Side-chain replacements in a nanobody against sarcosine oxidase subunit gamma

The site addressed here on sarcosine oxidase subunit gamma from Acetobacteraceae poses a problem of mixed chemistry. Its helices present nonpolar groups among polar ones, while the adjoining loops, rich in glycine and serine, offer mostly backbone. A binder has to cover the nonpolar surface without leaving polar groups buried and unpaired. All structures are models, and whether a replacement strengthens, weakens or maintains binding is assessed by computation rather than measurement.

Target sequence: MPDPLHARGPLSPSACSYDHGGIRITDMSGRQVAGVALLGGDRAALDATVRQAWGVDLPDTPRIVAGSGLTFAWAGPDQWLALSDAVDDSGPDLEHVLRTTLGPLAAVTDQGDSRVALRISGPGSRDALSRLLPIDLHPRAFSPGNTALTLAGHIGVQVWQVDSCPTYDILVFRSFARSLHHDLCAAARGAARAA

Starting nanobody (VHH): EVQLVESGGGVVQPGGSLRLSCVASRIDISLIVMAWYRQTPGNQRDWLATILINGLTVYADSVKGRFTVSRDNAKNTVYLQMNSLRPEDTALYYCRDQRNNYWGQGTLVTVSS

Predicted complex (target, then binder):
């Protein structure tokens, strides 16, 4: 019965949510983020361990895969980001779970102090994002499970499509999160006027 | 649709023990990560323990050494064994399906001196 809406941090999900004309922008900063990089070269052992613990295979291409309780996003050769599925920062320490589970097979770094996620969802979200991102968001070119490293205006981001509604998650350095949120809100207002 | 039903709560003296059960239906718990949480009035839910698909368990510091999570895949049931209970353990206890974000309705544990 605690009221999470009284959690008053600058990017907390309860304080920063935005809904503008059927486009919702959600502060996902409560998600934990960790970097995972292959160590020692035994990719098959790493894949088997991840499958056994979370039920997914690590992607080799610019895709995301959703396991039980966390998501892996491709972040370069033999490198991934891991994100907790919980949006309220509840649950075990992701870095600790990853280190304990993966052991010497991977280097694990905590990214939660440096990176945060925002979500944009709803009809018109593709149009809103196309105002900011210089990538082709047409469904033939970008569909659920795809990820890209790109720019939102001048801010470096990693974006991925979660579902066909559509829903997008956007990962950004924490120091730029307020600026990105502002730009997303402005893009959403622009998309709503054009509709 | 996944259903999670917690049971085993009740009133117990400090220092006592209880075993909570979470029976799942319409999902195979051997293929997902499961967790236990608790909630006291006026506070958000606190994470207690997680069991991964491979059986690895992780505990919050507040319960480590006193609580044990386990599962019986044949009964599609996750357990929380709670020992050395204290009055501050009084709460509504929930299990959670971490893959699909389903929660049970909770089972009440009261530890009274």
């Amino acid at each position: 019965m605690p009221d999470p809406l009284h959690a008053r941090g600058p990017l907390s999900p309860s304080a920063c949510s935005y809904d503008h004309g059927g486009i919702r922008i959600t502060d996902m900063s409560g998600r934990q983020v960790a970097g995972v990089a292959l160590l020692g070269g035994d990719r098959a052992a790493l894949d088997a361990t991840v499958r056994q613990a979370w039920g997914v295979d690590l992607p080799d291409t610019p895709r995301i895969v959703a396991g039980s309780g966390l998501t892996f996003a491709w972040a370069g050769p033999d490198q991934w980001l891991a994100l907790s599925d919980a949006v309220d920062d509840s649950g075990p320490d992701l870095e600790h779970v990853l280190r304990t589970t993966l052991g010497p097979l991977a280097a694990v770094t905590d990214q939660g102090d440096s990176r945060v996620a925002l979500r944009i969802s709803g009809p018109g979200s593709r149009d809103a994002l196309s105002r900011l991102l210089p990538i082709d968001l047409h469904p033939r070119a970008f569909s659920p499970g795809n990820t890209a490293l790109t720019l939102a205006g001048h801010i470096g981001v990693q974006v991925w499509q979660v579902d066909s509604c559509p829903t997008y998650d956007i990962l950004v350095f924490r120091s730029f999160a307020r600026s990105l949120h502002h730009d997303l809100c402005a893009a959403a207002r622009g998309a709503a006027r054009a509709a | 649709e996944v259903q999670l039903v917690e049971s085993g709560g009740g009133v117990v003296q400090p220092g006592g023990s209880l075993r909570l059960s979470c029976v799942a239906s319409r999902i195979d718990i051997s293929l997902i990560v499961m967790a236990w949480y608790r909630q006291t009035p006026g506070n958000q839910r606190d994470w207690l323990a997680t069991i991964l698909i491979n059986g690895l368990t992780v505990y919050a510091d507040s319960v480590k050494g006193r609580f044990t999570v386990s599962r019986d895949n044949a009964k599609n049931t996750v357990y929380l064994q709670m020992n050395s209970l204290r009055p501050e353990d009084t709460a509504l206890y929930y299990c959670r399906d971490q893959r699909n974000n389903y929660w049970g309705q909770g089972t009440l544990v009261t530890v009274s001196s």

Numbering is sequential along each chain and follows no antibody scheme. In the starting model, the binder's CDR2 lies against the target's helical segments Gln52–Trp54 and Val97–Thr101. CDR1 and CDR3 meet the target loop at Ser68 and Gly69, and framework Trp47 rests on target Gly91 and Pro92. Each mutant is made from, and compared with, the best design so far, called the parent.

1. I32R, in CDR1, is expected to reduce affinity. Binder Ile32 only grazes target Ser68, and the long, charged arginine does no more. These contacts do not explain the decline, and the starting design remains the parent.

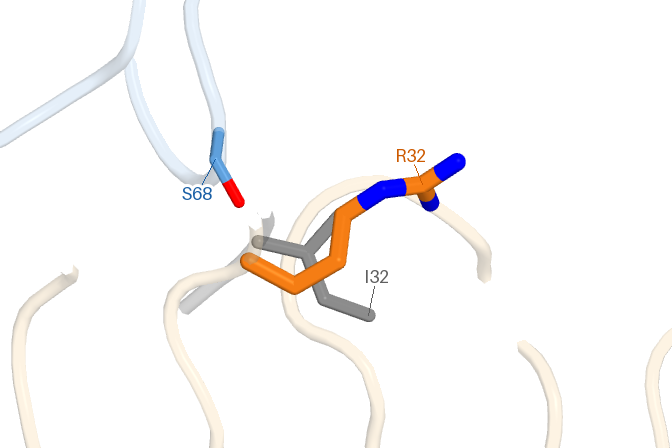
The I32R replacement beside target Ser68, with the old side chain in gray, the new one in orange and target residues in blue. In every panel, a dashed line is a polar contact in that particular model; the text goes by what most predictions agree on, which may be fewer bonds.

2. With N54D, in CDR2, the modelled interface deteriorates sharply. Binder Asn54 lies against target Gln52 and Ala53 and forms a main-chain hydrogen bond with Gln52, whereas the mutant cannot be placed reliably on the target. Aspartate is nearly the same shape but charged, so the position may need a neutral group. Asn54 is kept.

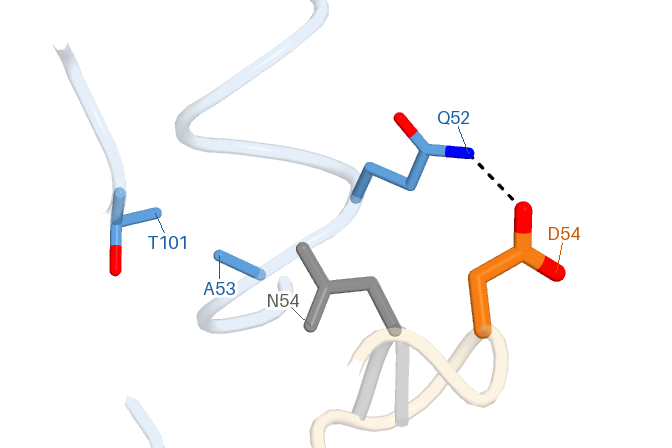
The N54D replacement with target Gln52, Ala53 and Thr101.

3. I53A, also in CDR2, is computed to be highly unfavorable. Binder Ile53 covers target Gln52, Ala53 and Trp54, and its backbone hydrogen-bonds to that of Ala53. The alanine mutant has no dependable binding geometry. Since alanine could make the same backbone bond, the likely cause is the loss of nonpolar bulk against the helix. The parent is unchanged.

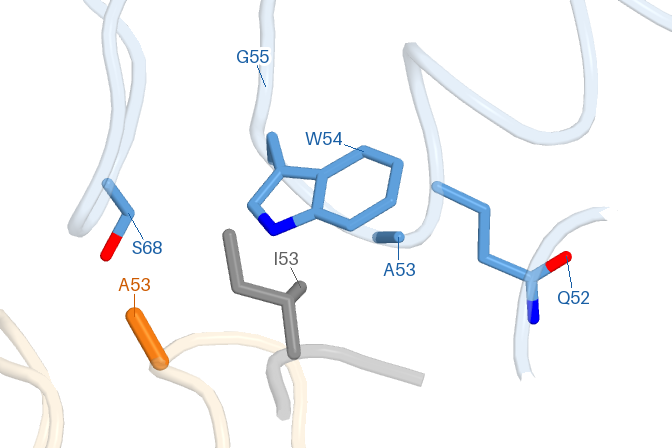
The I53A replacement with target Gln52, Ala53, Trp54, Gly55 and Ser68.

4. The CDR2 replacement L52S makes the modelled interaction much weaker. Binder Leu52 touches target Ala53, Trp54, Val97 and Thr101 only lightly, yet with serine the model finds no convincing arrangement of the complex. Leucine may fill a nonpolar space between the two helical segments that a small hydroxyl side chain would leave open. Leu52 stays.

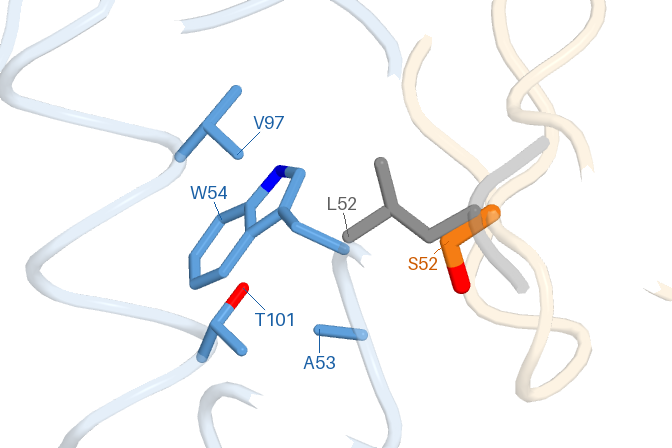
The L52S replacement, laid onto the parent's pose, with target Ala53, Trp54, Val97 and Thr101.

5. N54H, in CDR2, is expected to reduce affinity greatly. The fit of binder Asn54 against target Gln52 and Ala53 gives way to an uncertain placement of the whole nanobody. Histidine is larger but mostly neutral, so charge alone cannot account for both results here. The position appears to need the compact, uncharged amide, which is retained.

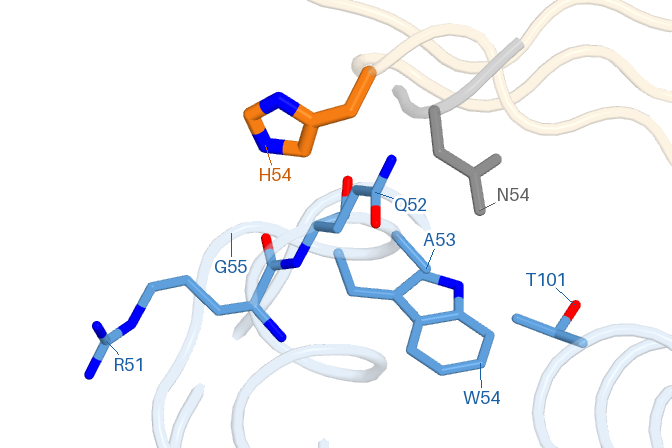
The N54H replacement with target residues Arg51 to Gly55 and Thr101.

6. For I32M, in CDR1, the modelled interface deteriorates severely. The marginal contact of binder Ile32 with target Ser68 seems too small to explain why the mutant lacks a well-defined pose. Methionine and arginine are both longer than isoleucine and lack its β-branch, so Ile32 may help shape CDR1 itself. It remains in place.

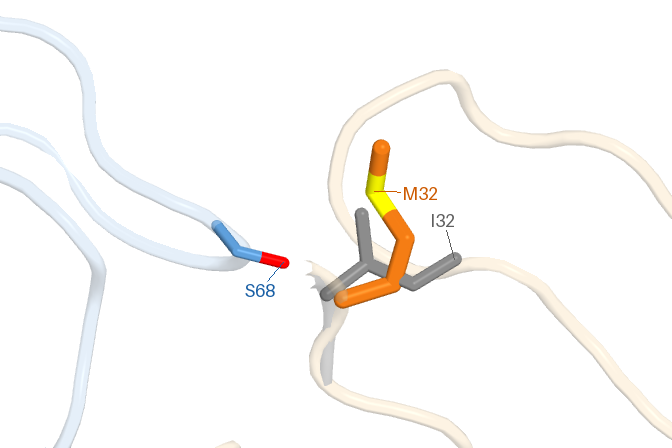
The I32M replacement beside target Ser68.

7. Q98M, in CDR3, is expected to enhance affinity greatly. Binder Gln98 makes a main-chain hydrogen bond with target Gly69, and methionine preserves it while also settling against Gly69 and Pro92. A flexible thioether probably suits this glycine and proline surface better than an amide that must shed water. Elsewhere, binder Leu52 closes onto target Trp54, and binder Leu56 loses contact with target Thr100. This mutant becomes the parent.

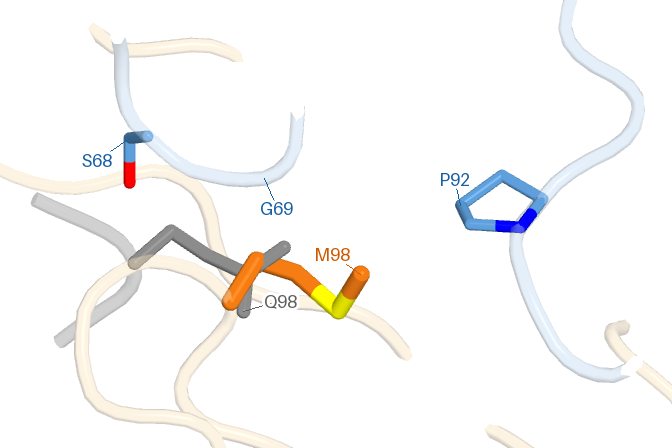
The Q98M replacement with target Ser68, Gly69 and Pro92.

8. With I53L, in CDR2, the modelled interaction gets weaker. Leucine reproduces the contacts that isoleucine makes in this parent, lying on target Ala53 and Trp54 with the backbone bond to Ala53 intact. Binder Leu56 regains target Thr100, but the backbone of binder Val33 loses its hydrogen bond to target Ser68. The altered branching may shift the nanobody a little, though the contacts do not establish a cause. The Q98M design remains the parent.

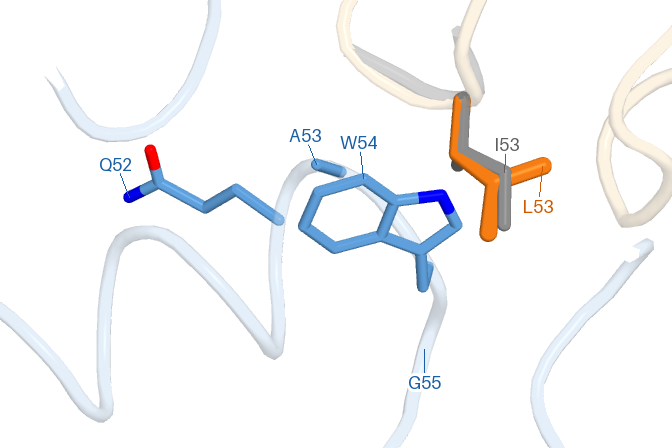
The I53L replacement with target Gln52, Ala53, Trp54 and Gly55.

9. V33I, in CDR1, is computed to be strongly unfavorable. Binder Val33 sits against target Ser68 and hydrogen-bonds to it through the main chain, while the isoleucine mutant yields no trustworthy complex. The side chain grows by only a methylene group, which suggests that there is little spare room here. Valine is kept.

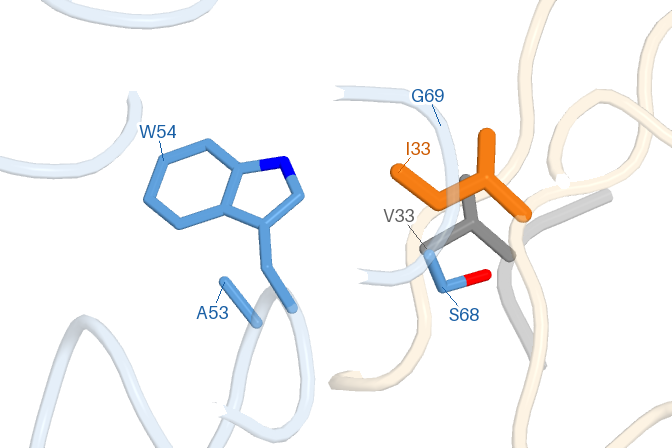
The V33I replacement with target Ala53, Trp54, Ser68 and Gly69.

10. The CDR3 replacement R96W is expected to reduce affinity substantially. Binder Arg96 just reaches target Ala86, Ser90 and Gly91, whereas tryptophan lies against Pro92. An aromatic ring on proline is often a good pairing, so the new contact does not explain the result. The rigid indole may crowd this loop, or the arginine's charge may matter near target Asp88. The replacement is not carried forward.

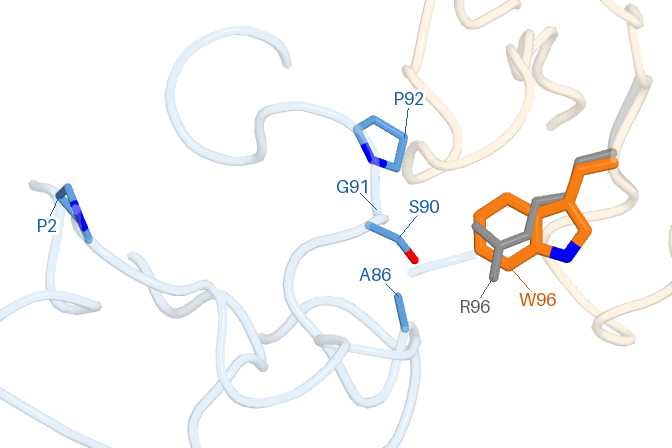
The R96W replacement with target Pro2, Ala86, Ser90, Gly91 and Pro92.

11. With V58F, in CDR2, the modelled interface improves. In the parent, binder Val58 contacts target His96, Val97 and Thr100, and phenylalanine meets the same residues, presumably covering more of the helix face. The nanobody also shifts. Its Trp47 leaves target Asp93, His96 and Val97 for Ser90 and Gly91, and its Ile53 regains target Gln52. The benefit may come from this repositioning as well as from the ring. The new parent carries Q98M and V58F.

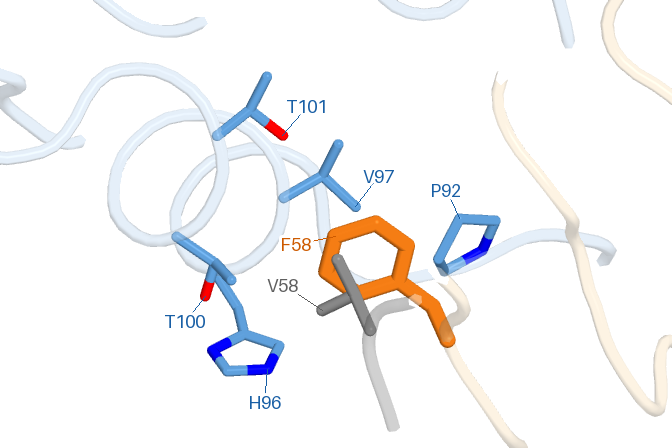
The V58F replacement with target Pro92, His96, Val97, Thr100 and Thr101.

12. V33T, in CDR1, leaves the modelled interaction essentially unchanged. Threonine, about the size of valine, keeps the packing and main-chain bond with target Ser68 and adds a hydrogen bond to the Ser68 backbone. Binder Arg99 also gains a bond to the backbone of target Gly67. These bonds may only repay the cost of removing water from the polar groups. The parent keeps Val33.

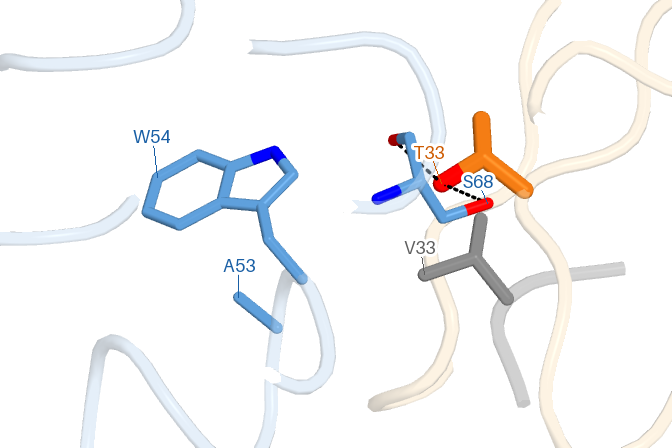
The V33T replacement with target Ala53, Trp54 and Ser68.

13. L56F, in CDR2, is computed to be roughly neutral. Binder Leu56 rests on target Thr101, while phenylalanine extends to Thr100 as well, and binder Leu52 gains contact with Thr101. The position seems to have room for a larger nonpolar group without rewarding it. Leucine is retained.

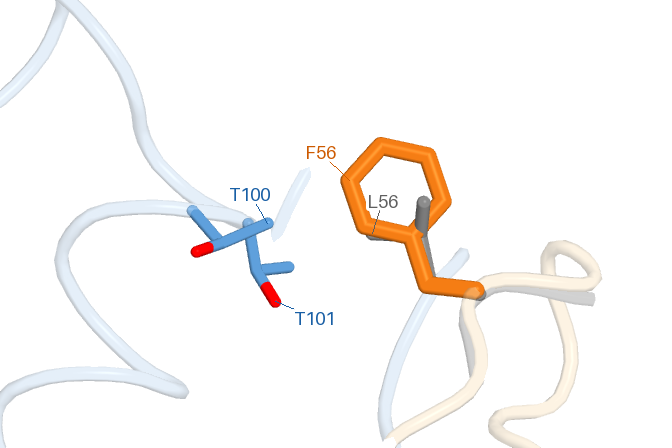
The L56F replacement with target Thr100 and Thr101.

14. With F58D, in CDR2, the modelled interaction gets far weaker. Binder Phe58 spans target His96, Val97 and Thr100, but aspartate keeps only Val97. Lost coverage and a carboxylate pressed against a nonpolar side chain probably both contribute, consistent with the order of phenylalanine, valine and aspartate at this position. Phe58 stays.

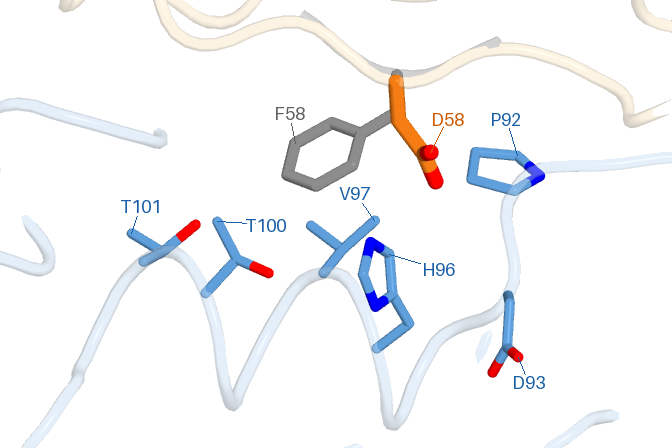
The F58D replacement with target Pro92, Asp93, His96, Val97, Thr100 and Thr101.

15. V33P, in CDR1, is expected to leave affinity about the same. Proline still lies against target Ser68, but it has no backbone NH, and the main-chain hydrogen bond made by valine disappears. Binder Arg99 gains a bond to the backbone of target Gly55, which may compensate. Because valine, threonine and proline are tolerated and isoleucine is not, compactness appears to matter more than the bond to Ser68. The parent is unchanged.

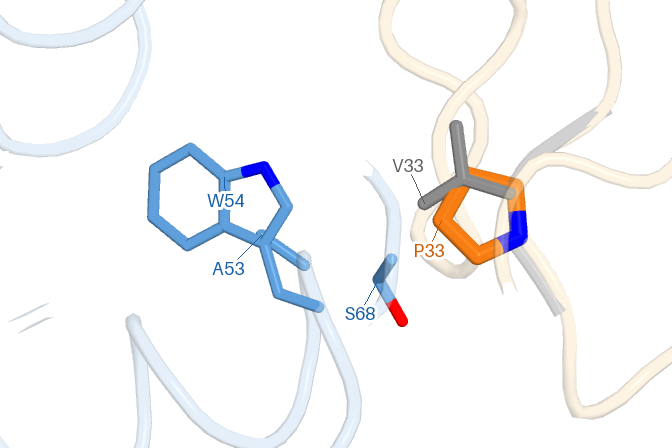
The V33P replacement with target Ala53, Trp54 and Ser68.

16. I53L, in CDR2, now made in the parent containing Phe58, is computed to have little effect. Leucine keeps the packing and backbone bond with target Ala53 but gives up the contacts of isoleucine with Gln52 and Trp54. The contacts do not explain why this is tolerated when the same replacement is unfavorable in mutant 8, although the shifted pose may be more accommodating. Ile53 is retained.

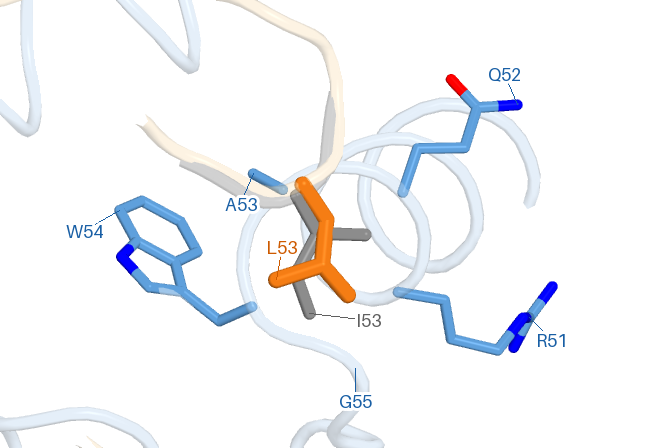
The I53L replacement with target residues Arg51 to Gly55.

The best design is mutant 11, which combines Q98M and V58F. Its interface is modelled with confidence, and its predicted binding is much stronger than that of the starting nanobody.

Final sequence: EVQLVESGGGVVQPGGSLRLSCVASRIDISLIVMAWYRQTPGNQRDWLATILINGLTFYADSVKGRFTVSRDNAKNTVYLQMNSLRPEDTALYYCRDMRNNYWGQGTLVTVSS

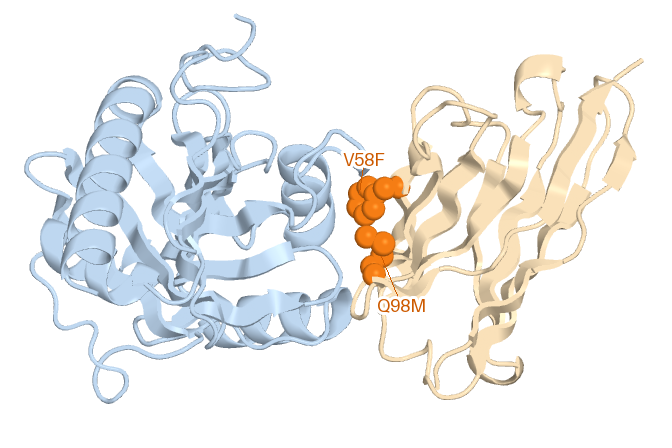
The final complex, with the target in pale blue, the binder in pale orange and the side chains that differ from the start as orange spheres.

The predictions favor a binder that covers the target's helices with a largely nonpolar CDR2. Binder Leu52 and Ile53 supply bulk against target Ala53 and Trp54, with isoleucine the safer choice at 53, and Asn54 provides a small neutral amide beside target Gln52. Phenylalanine is preferred at binder position 58, over target His96, Val97 and Thr100, while position 56 accepts leucine or phenylalanine against target Thr101.

On the loop side, the models favor methionine at binder position 98, bonded through its backbone to target Gly69, and a compact valine, threonine or proline at 33 against target Ser68. In the final model, framework Trp47 covers target Ser90 to Pro92, and framework Tyr37 hydrogen-bonds to the Ser90 backbone, although neither is tested by replacement. Binder Ile32 and Arg96 are best left in place despite their sparse contacts. The predictions argue against shrinking binder positions 52 or 53, placing aspartate at 54 or 58, enlarging 33 or 54, lengthening 32, and introducing tryptophan at 96.